The target is a DUF3106 domain-containing protein from Craterilacuibacter, possibly just one domain of it. The site considered here is made of helices and neighboring loops, and the binder is a nanobody.

Target sequence: MTRRLLLCICLYALQASAGTPASPDWNELAEHERQLLAPLARDWNRYSAPKKQDMLALVPDGVTLPPAKRARLQSKLKRWAELTPAQRQLARQNWRKLQAMSPAQQQYWRQQHTPGSLAPR

Starting nanobody: QVQLVESGGGLVQAGGSLRLSCAASGFTLNKYNTWWYRQAPGKEREWVAAILFRIFFIWYADSVKGRFTISRDNAKNTVYLQMNSLKPEDTAVYYCNVNPVRGSGRIPKYWGQGTQVTVSA

Folding the sequences together gives this model.
């Protein structure tokens, strides 16, 4: 095993780590991430690392969203980011109830287009 | 060993129904956002439905809204796509995909092998 191979592995690993930091500031995001997350831009740098990771996990990778669908997702993200901890807990409880329904019950509920009071749509 | 396996495809007449399954082994699906995509021959891959666990959001493409229902069974570590009122234009290979949370390292996206859905007139 040569020292050149070890140096290449170290440099590769360093580049990969630098490309996905745990708590990136707004200007460190990729352009497609900033485009989707734009409604959160003003507050982004104040978010905790776990909150940033939650938001970044929602950004589709390798697929472009049509503008109307992007706008709808952006609106949902903004509403979710504005919920209090108590409101998020209620939304999680309502989500669990919905997910415990049979597929037929879920389909009926969704066809009725009943807005969840605290669950994003 | 990490795997995603799609199943439930087949040949069906227009107006019929199929339920696709995306079963995971080697990791727990309930911690990941899950996307369903489809690709018809000679077409670009398009996304169809998503269940976004972290913001309690389910999203459908306009072409399938009201006909398809995504759901998750945590006990079976499986995500389902119930497809009703199928049309010939729904003919495609269907894939499930999970996006891990972006964080202190890049984790590869997991894709299944796909399952063929064919809807005859």
């Amino acid at each position: 095993m040569t020292r050149r191979l070890l140096l290449c592995i170290c440099l590769y690993a360093l580049q990969a780590s630098a490309g996905t930091p745990a708590s990136p500031d707004w200007n460190e995001l990729a352009e497609h991430e900033r485009q989707l997350l734009a409604p959160l831009a003003r507050d982004w740098n104040r978010y905790s690392a776990p909150k940033k990771q939650d938001m970044l996990a929602l950004v589709p990778d390798g697929v472009t969203l049509p503008p109307a669908k992007r706008a709808r997702l952006q609106s949902k993200l903004k509403r979710w980011a504005e919920l209090t901890p108590a409101q998020r807990q209620l939304a999680r409880q309502n989500w669990r109830k919905l997910q415990a329904m049979s597929p037929a019950q879920q389909q009926y509920w969704r066809q009725q287009h009943t807005p969840g009071s605290l669950a994003p749509r | 060993q990490v795997q995603l396996v799609e199943s439930g495809g087949g040949l069906v007449q227009a107006g019929g129904s199929l339920r696709l399954s995306c079963a995971a082994s080697g990791f727990t699906l309930n911690k990941y956002n899950t996307w369903w995509y489809r690709q018809a021959p000679g077409k670009e891959r398009e996304w169809v439905a998503a269940i976004l666990f972290r913001i309690f959001f389910i999203w459908y493409a306009d072409s399938v809204k009201g006909r398809f229902t995504i759901s998750r069974d945590n006990a079976k570590n499986t995500v389902y796509l119930q497809m009703n009122s199928l049309k010939p234009e729904d003919t495609a290979v269907y894939y499930c995909n999970v996006n891990p949370v972006r964080g202190s390292g890049r984790i590869p996206k997991y894709w299944g092998q796909g399952t063929q859905v064919t809807v005859s007139a």

All structures and outcomes come from prediction and may not reflect real binding. Numbering runs sequentially along each chain, and every mutation is in the binder. Each mutant is compared with the reference, the best design so far. At first this is the starting nanobody, whose placement is too uncertain to assign contacts.

The first mutant has glutamine in place of Asn33 in CDR1 and tyrosine in place of Phe56 in CDR2. The modeled complex suggests that the pair loosens binding. The longer amide and added hydroxyl leave the placement unresolved.

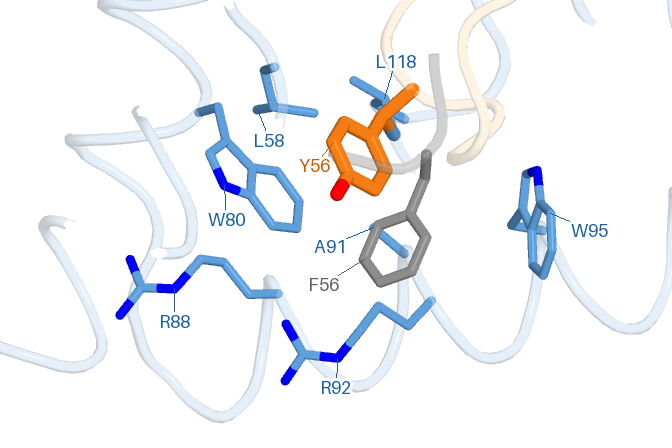
Tyrosine in place of Phe56 with target Trp80, Arg92 and Trp95; close-ups show old side chains gray, new ones orange and the target blue. Throughout, dashed lines are the polar contacts of just the one model drawn; the text counts only contacts that most of the models share.

Isoleucine in place of Phe57 in CDR2 comes with histidine in place of Gly103 in CDR3. Together they are likely about neutral for binding. Ile57 rests against target Lys76 and His103 finds no lasting partner, but neither is kept.

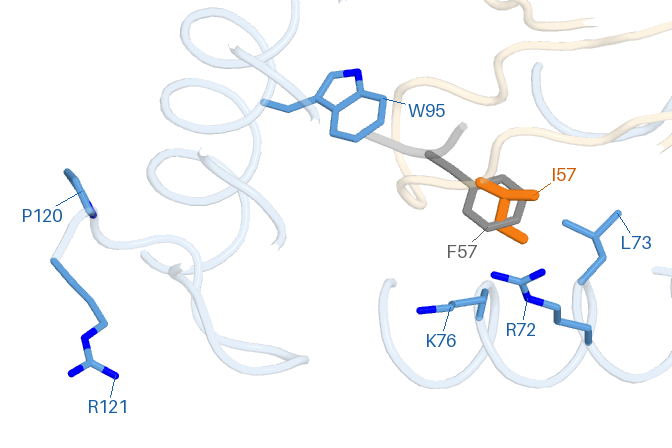
Isoleucine in place of Phe57, with target Arg72, Leu73 and Lys76.

Another mutant has arginine in place of both Leu52 and Phe56 in CDR2. Carrying these, the binder is predicted to interact more weakly than the reference. Two hydrophobic side chains become cations, though no reliable complex emerges to explain the loss.

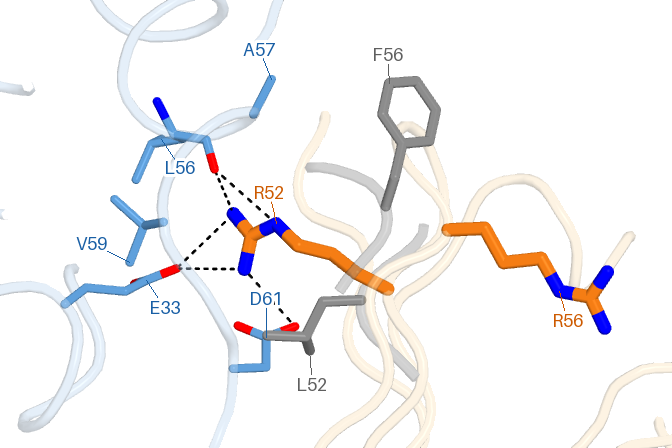
Overlay of arginine in place of Leu52 and Phe56, with target Glu33, Leu56 and Asp61.

With glutamate in place of Asn33 and arginine in place of Ser104 in CDR3, predicted affinity falls. Neither new charge can be assigned a partner.

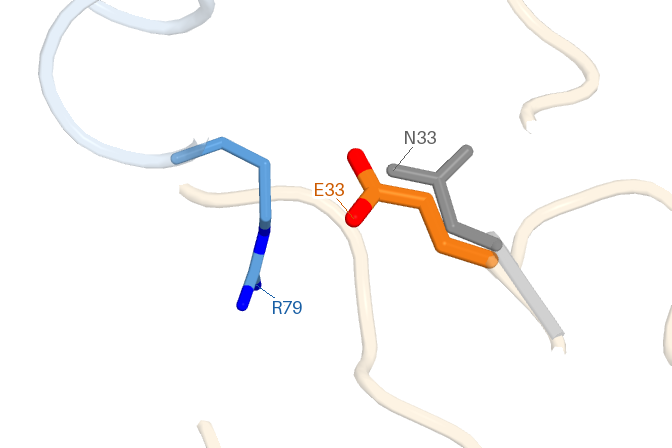
Overlay of glutamate in place of Asn33, with target Arg79.

With serine in place of both Ile55 in CDR2 and Asn99 in CDR3, modeled binding weakens. Both side chains shrink, and the docking remains uncertain.

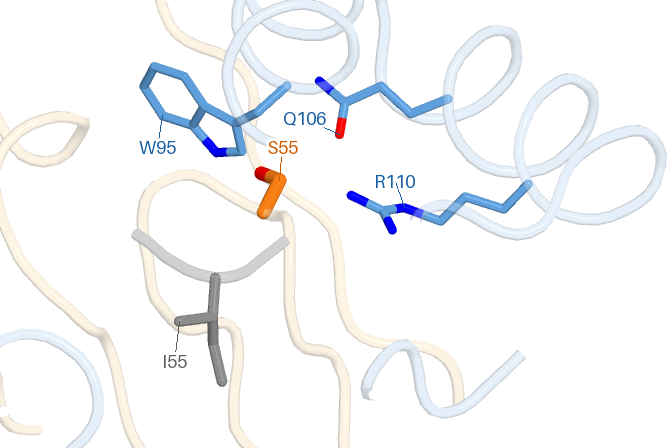
Overlay of serine in place of Ile55, with target Trp95, Gln106 and Arg110.

Consider tyrosine in place of both Ile55 and Gly103. Relative to the reference, computed affinity is lowered. The extra aromatic surface does not settle the binder on the target.

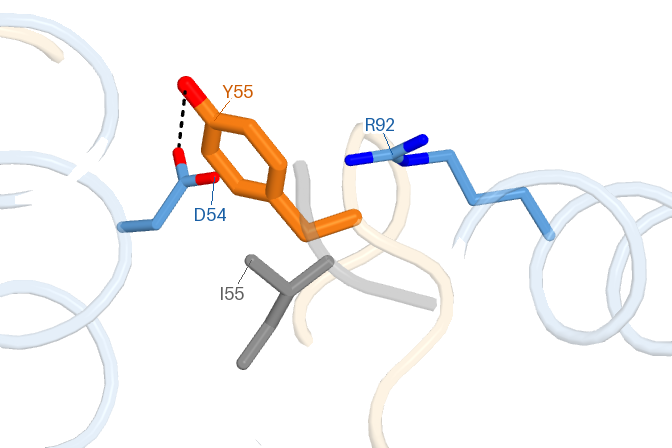
Overlay of tyrosine in place of Ile55, with target Asp54 and Arg92.

Next come arginine in place of Asn33 and tyrosine in place of Arg102 in CDR3. The model suggests that they loosen binding. There are no dependable contacts to say why.

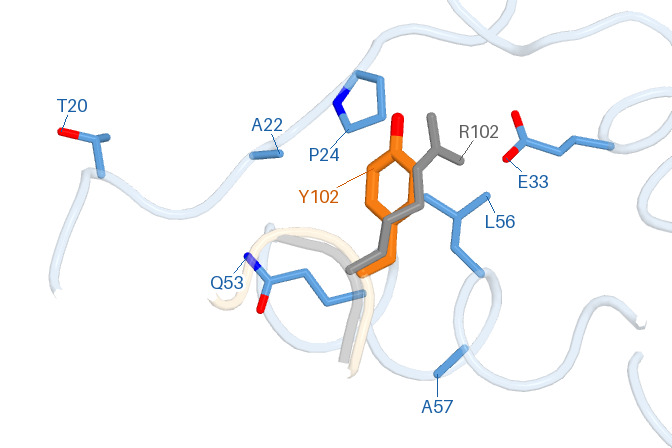
Tyrosine in place of Arg102, with target Glu33, Gln53 and Leu56.

Threonine in place of Asn33 is paired with aspartate in place of Phe57. The pair is likely highly beneficial for binding, and this mutant becomes the reference. In the now defined complex, Thr33 grazes target Ala57, while Asp57 lies against target Trp80 and forms a salt bridge with target Arg110. An acid plausibly suits these basic surroundings, though its effect cannot be separated from the threonine's.

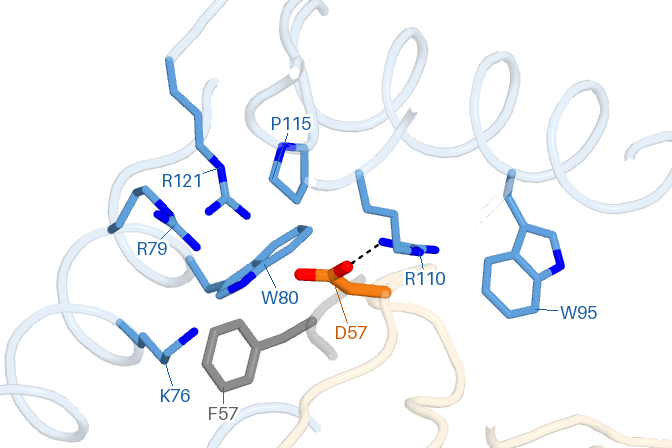
Aspartate in place of Phe57, with target Lys76, Trp80 and Arg110.

Tyrosine in place of Asp57, the partner of target Trp80 and Arg110, comes with aspartate in place of Ser104, which has no stable contact. Carrying both, the binder is expected to interact far more weakly. The defined placement disappears, perhaps because tyrosine cannot supply the salt bridge.

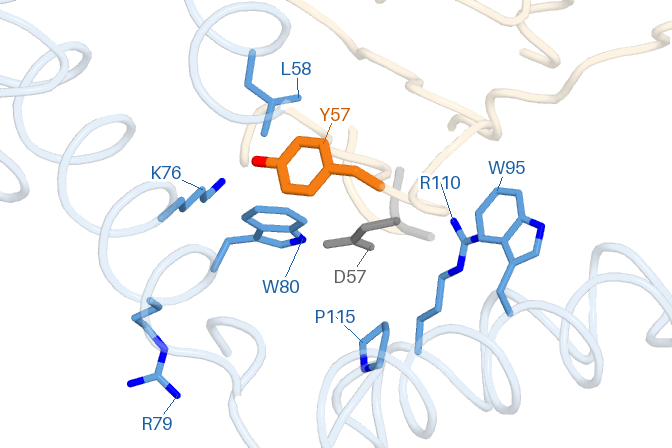
Tyrosine in place of Asp57, with target Lys76, Trp80 and Arg110.

Another mutant has leucine in place of Ile55 and glycine in place of Phe56. In the reference, Ile55 meets target Asp54, Leu58 and Trp80, and Phe56 meets target Arg92 and Trp95. With these mutations, predicted affinity falls sharply. The docking becomes uncertain, possibly because glycine removes the ring's packing and loosens the loop.

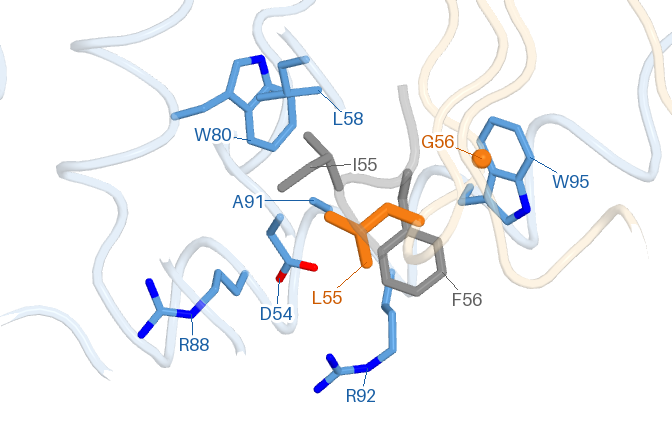
Overlay of leucine in place of Ile55 and glycine in place of Phe56, with target Leu58, Trp80 and Trp95.

Isoleucine in place of Phe56 changes that same ring, alongside tyrosine in place of Arg102, which forms a salt bridge with target Glu33, makes a backbone hydrogen bond to target Gln53 and touches target Leu56. Modeled binding weakens. No reliable placement remains, and losing either the flat ring or the charge pair could be responsible.

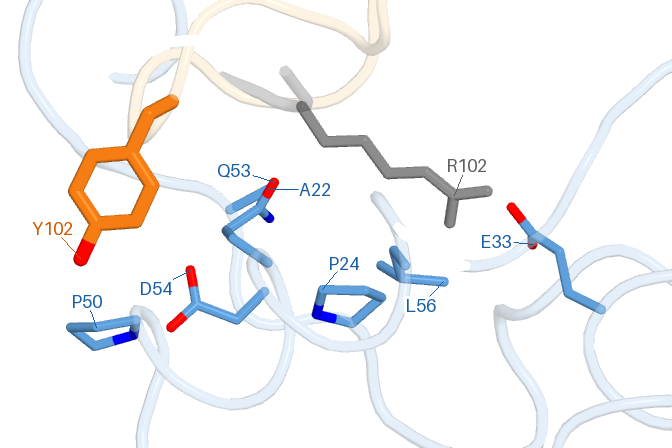
Overlay of tyrosine in place of Arg102, with target Glu33, Gln53 and Leu56.

Consider tyrosine in place of Phe56, beside target Arg92 and Trp95, with aspartate in place of Asn99, which hydrogen-bonds to the backbone of target Leu56, Ala57 and Val59. Computed affinity is greatly lowered. The complex is no longer well defined. Aspartate lacks asparagine's donor group and may be repelled by backbone carbonyls, though the tyrosine could also contribute.

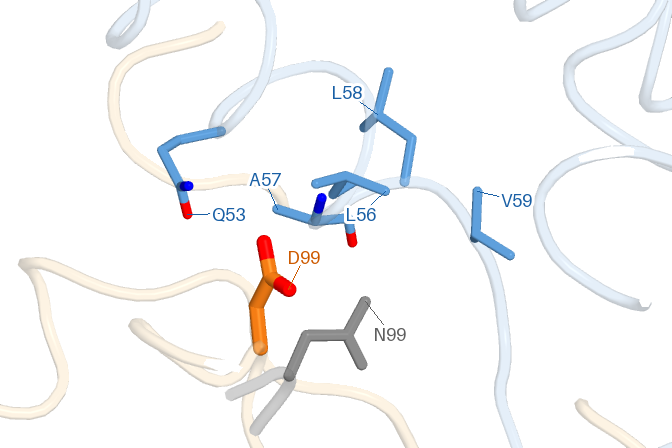
Overlay of aspartate in place of Asn99, with target Leu56, Ala57 and Val59.

Histidine in place of Phe56 and asparagine in place of Asp57 alter the contacts with target Arg92 and Trp95, and with target Trp80 and Arg110, respectively. The model suggests much looser binding. The placement is lost. Shapes change little here, so the ring's hydrophobicity or the acid's charge probably matters.

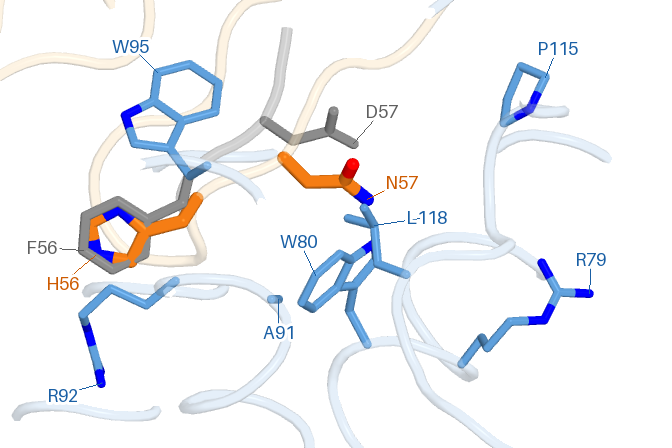
Histidine in place of Phe56 and asparagine in place of Asp57, with target Trp80, Arg92 and Trp95.

Valine in place of Arg54 in CDR2 removes a salt bridge with target Asp54, while arginine in place of Gly103 alters a position that only brushes target Thr20 and Ala22. The pair is likely beneficial for binding and joins the reference. Val54 nestles against target Asp54, Met55 and Leu58, and Arg103 has no persistent partner.

The binder also shifts. Its Trp47 gains target Leu65 and Lys69 and its Phe53 gains target Trp95, while its Trp35, Glu44 and Arg45 lose target Leu58, Thr64 and Val63, respectively. The new hydrophobic packing may outweigh the lost polar contacts.

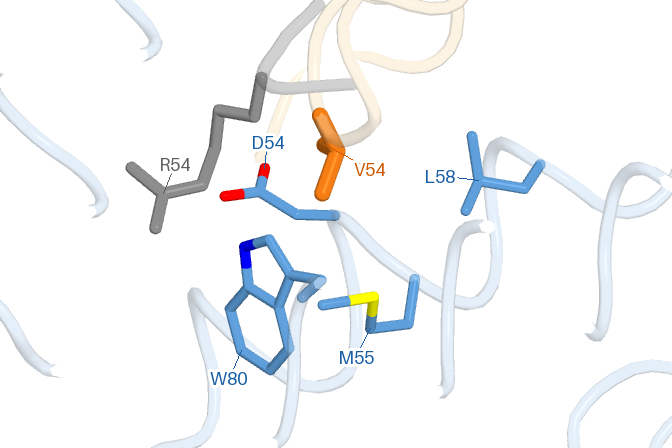
Overlay of valine in place of Arg54, with target Asp54, Met55 and Leu58.

Valine in place of Thr34, a CDR1 residue with no stable contact, accompanies arginine in place of Lys109, a CDR3 residue salt-bridged to target Asp61. Carrying these, the binder is predicted to interact more strongly, and both are kept. Arg109 still lies against Asp61 but trades the salt bridge for a hydrogen bond to the backbone of target Val59. Its longer reach may suit this loop, or Val34, still without a partner, may help indirectly.

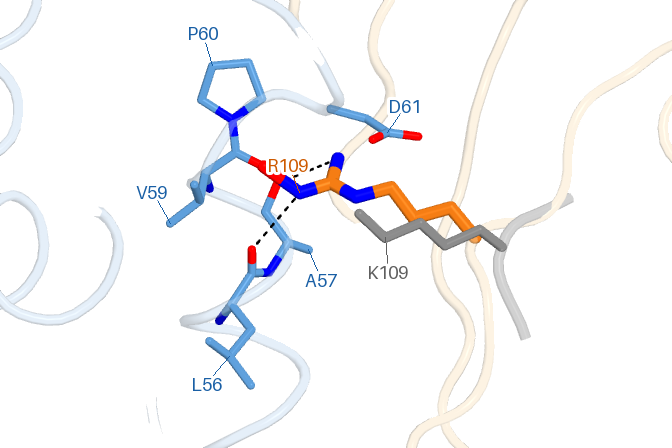
Arginine in place of Lys109, with target Val59, Pro60 and Asp61.

Tyrosine in place of Phe56, which now contacts target Ala91, Arg92 and Trp95, comes with histidine in place of Gly105, a CDR3 residue skimming target Ala22. With these, expected affinity falls steeply. Both retain their contacts, and Tyr56 adds target Trp80. Elsewhere, binder Tyr60 gains a backbone hydrogen bond to target Lys69, but binder Lys65 approaches that same positive charge and binder Arg45 loses its hydrogen bond to the target Asp61 backbone. These knock-on changes may account for the loss.

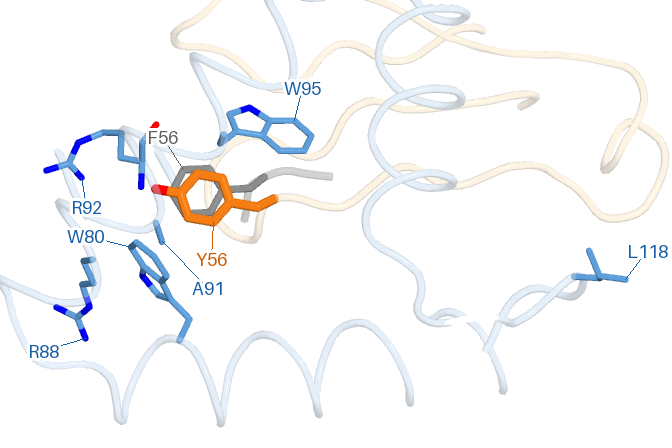
Tyrosine in place of Phe56, with target Trp80, Ala91, Arg92 and Trp95.

Leucine in place of Ile55, which sits against target Leu58, Lys76 and Leu77, is combined with valine in place of Ile107, a CDR3 residue without a lasting contact. Modeled binding weakens greatly. Leu55 keeps those neighbors and adds target Trp80, Val107 has no partner, and binder Arg45 again loses its bond to target Asp61. The contacts do not readily explain so large a drop.

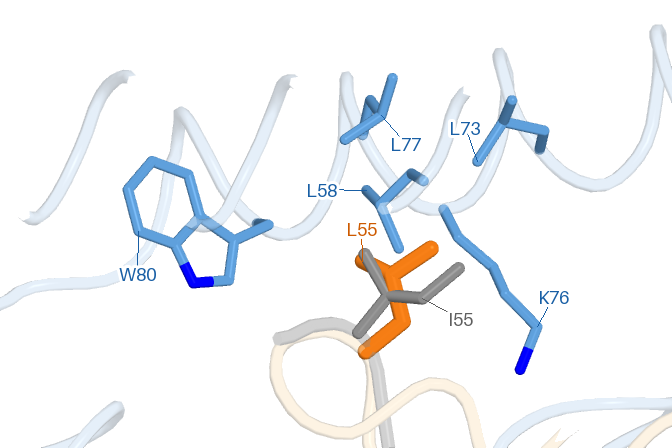
Leucine in place of Ile55, with target Leu58, Lys76, Leu77 and Trp80.

The best design overall carries Thr33, Val34, Val54, Asp57, Arg103 and Arg109. It is predicted to bind far better than the start, with moderate confidence in the interface.

Final nanobody: QVQLVESGGGLVQAGGSLRLSCAASGFTLNKYTVWWYRQAPGKEREWVAAILFVIFDIWYADSVKGRFTISRDNAKNTVYLQMNSLKPEDTAVYYCNVNPVRRSGRIPRYWGQGTQVTVSA

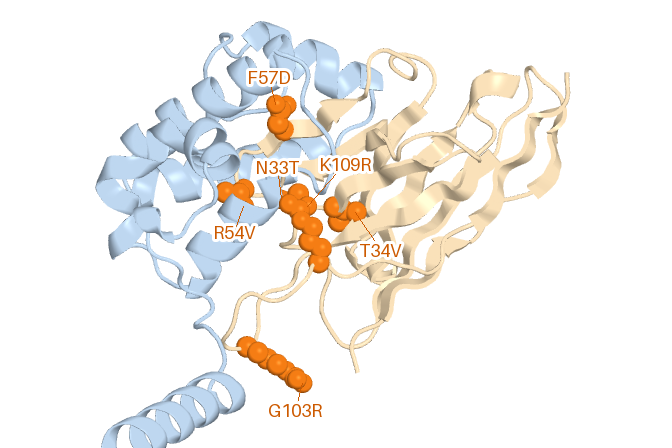
The final complex, with the target pale blue, the binder pale orange and side chains that differ from the start as orange spheres.

The predictions favor a largely hydrophobic CDR2 against this target's helices. Binder Leu52, Val54 and Ile55 cover target Met55, Leu58 and Leu77, while binder Phe53, Phe56 and Ile58 gather around target Trp95. Binder Trp47 and Trp59 extend the packing to target Leu65 and Lys69. Position 57 appears to suit an acid, which in the final complex pairs with target Arg72 and touches target Lys76.

The target stretch from Ala57 to Asp61 favors hydrogen bonds to its backbone, supplied by binder Trp35, Tyr37, Arg45 and Arg109. Compact polar side chains, binder Thr33 and Asn99, fit beside target Ala57, and binder Arg106 offers a positive charge to target Glu33.

The predictions argue against replacing binder Ile55, Phe56, Asn99 or Arg102, removing the charge from Asp57, or disturbing Arg45's hydrogen bond, even for seemingly conservative swaps. Because every mutant carries two mutations, these preferences remain inferences about the individual positions.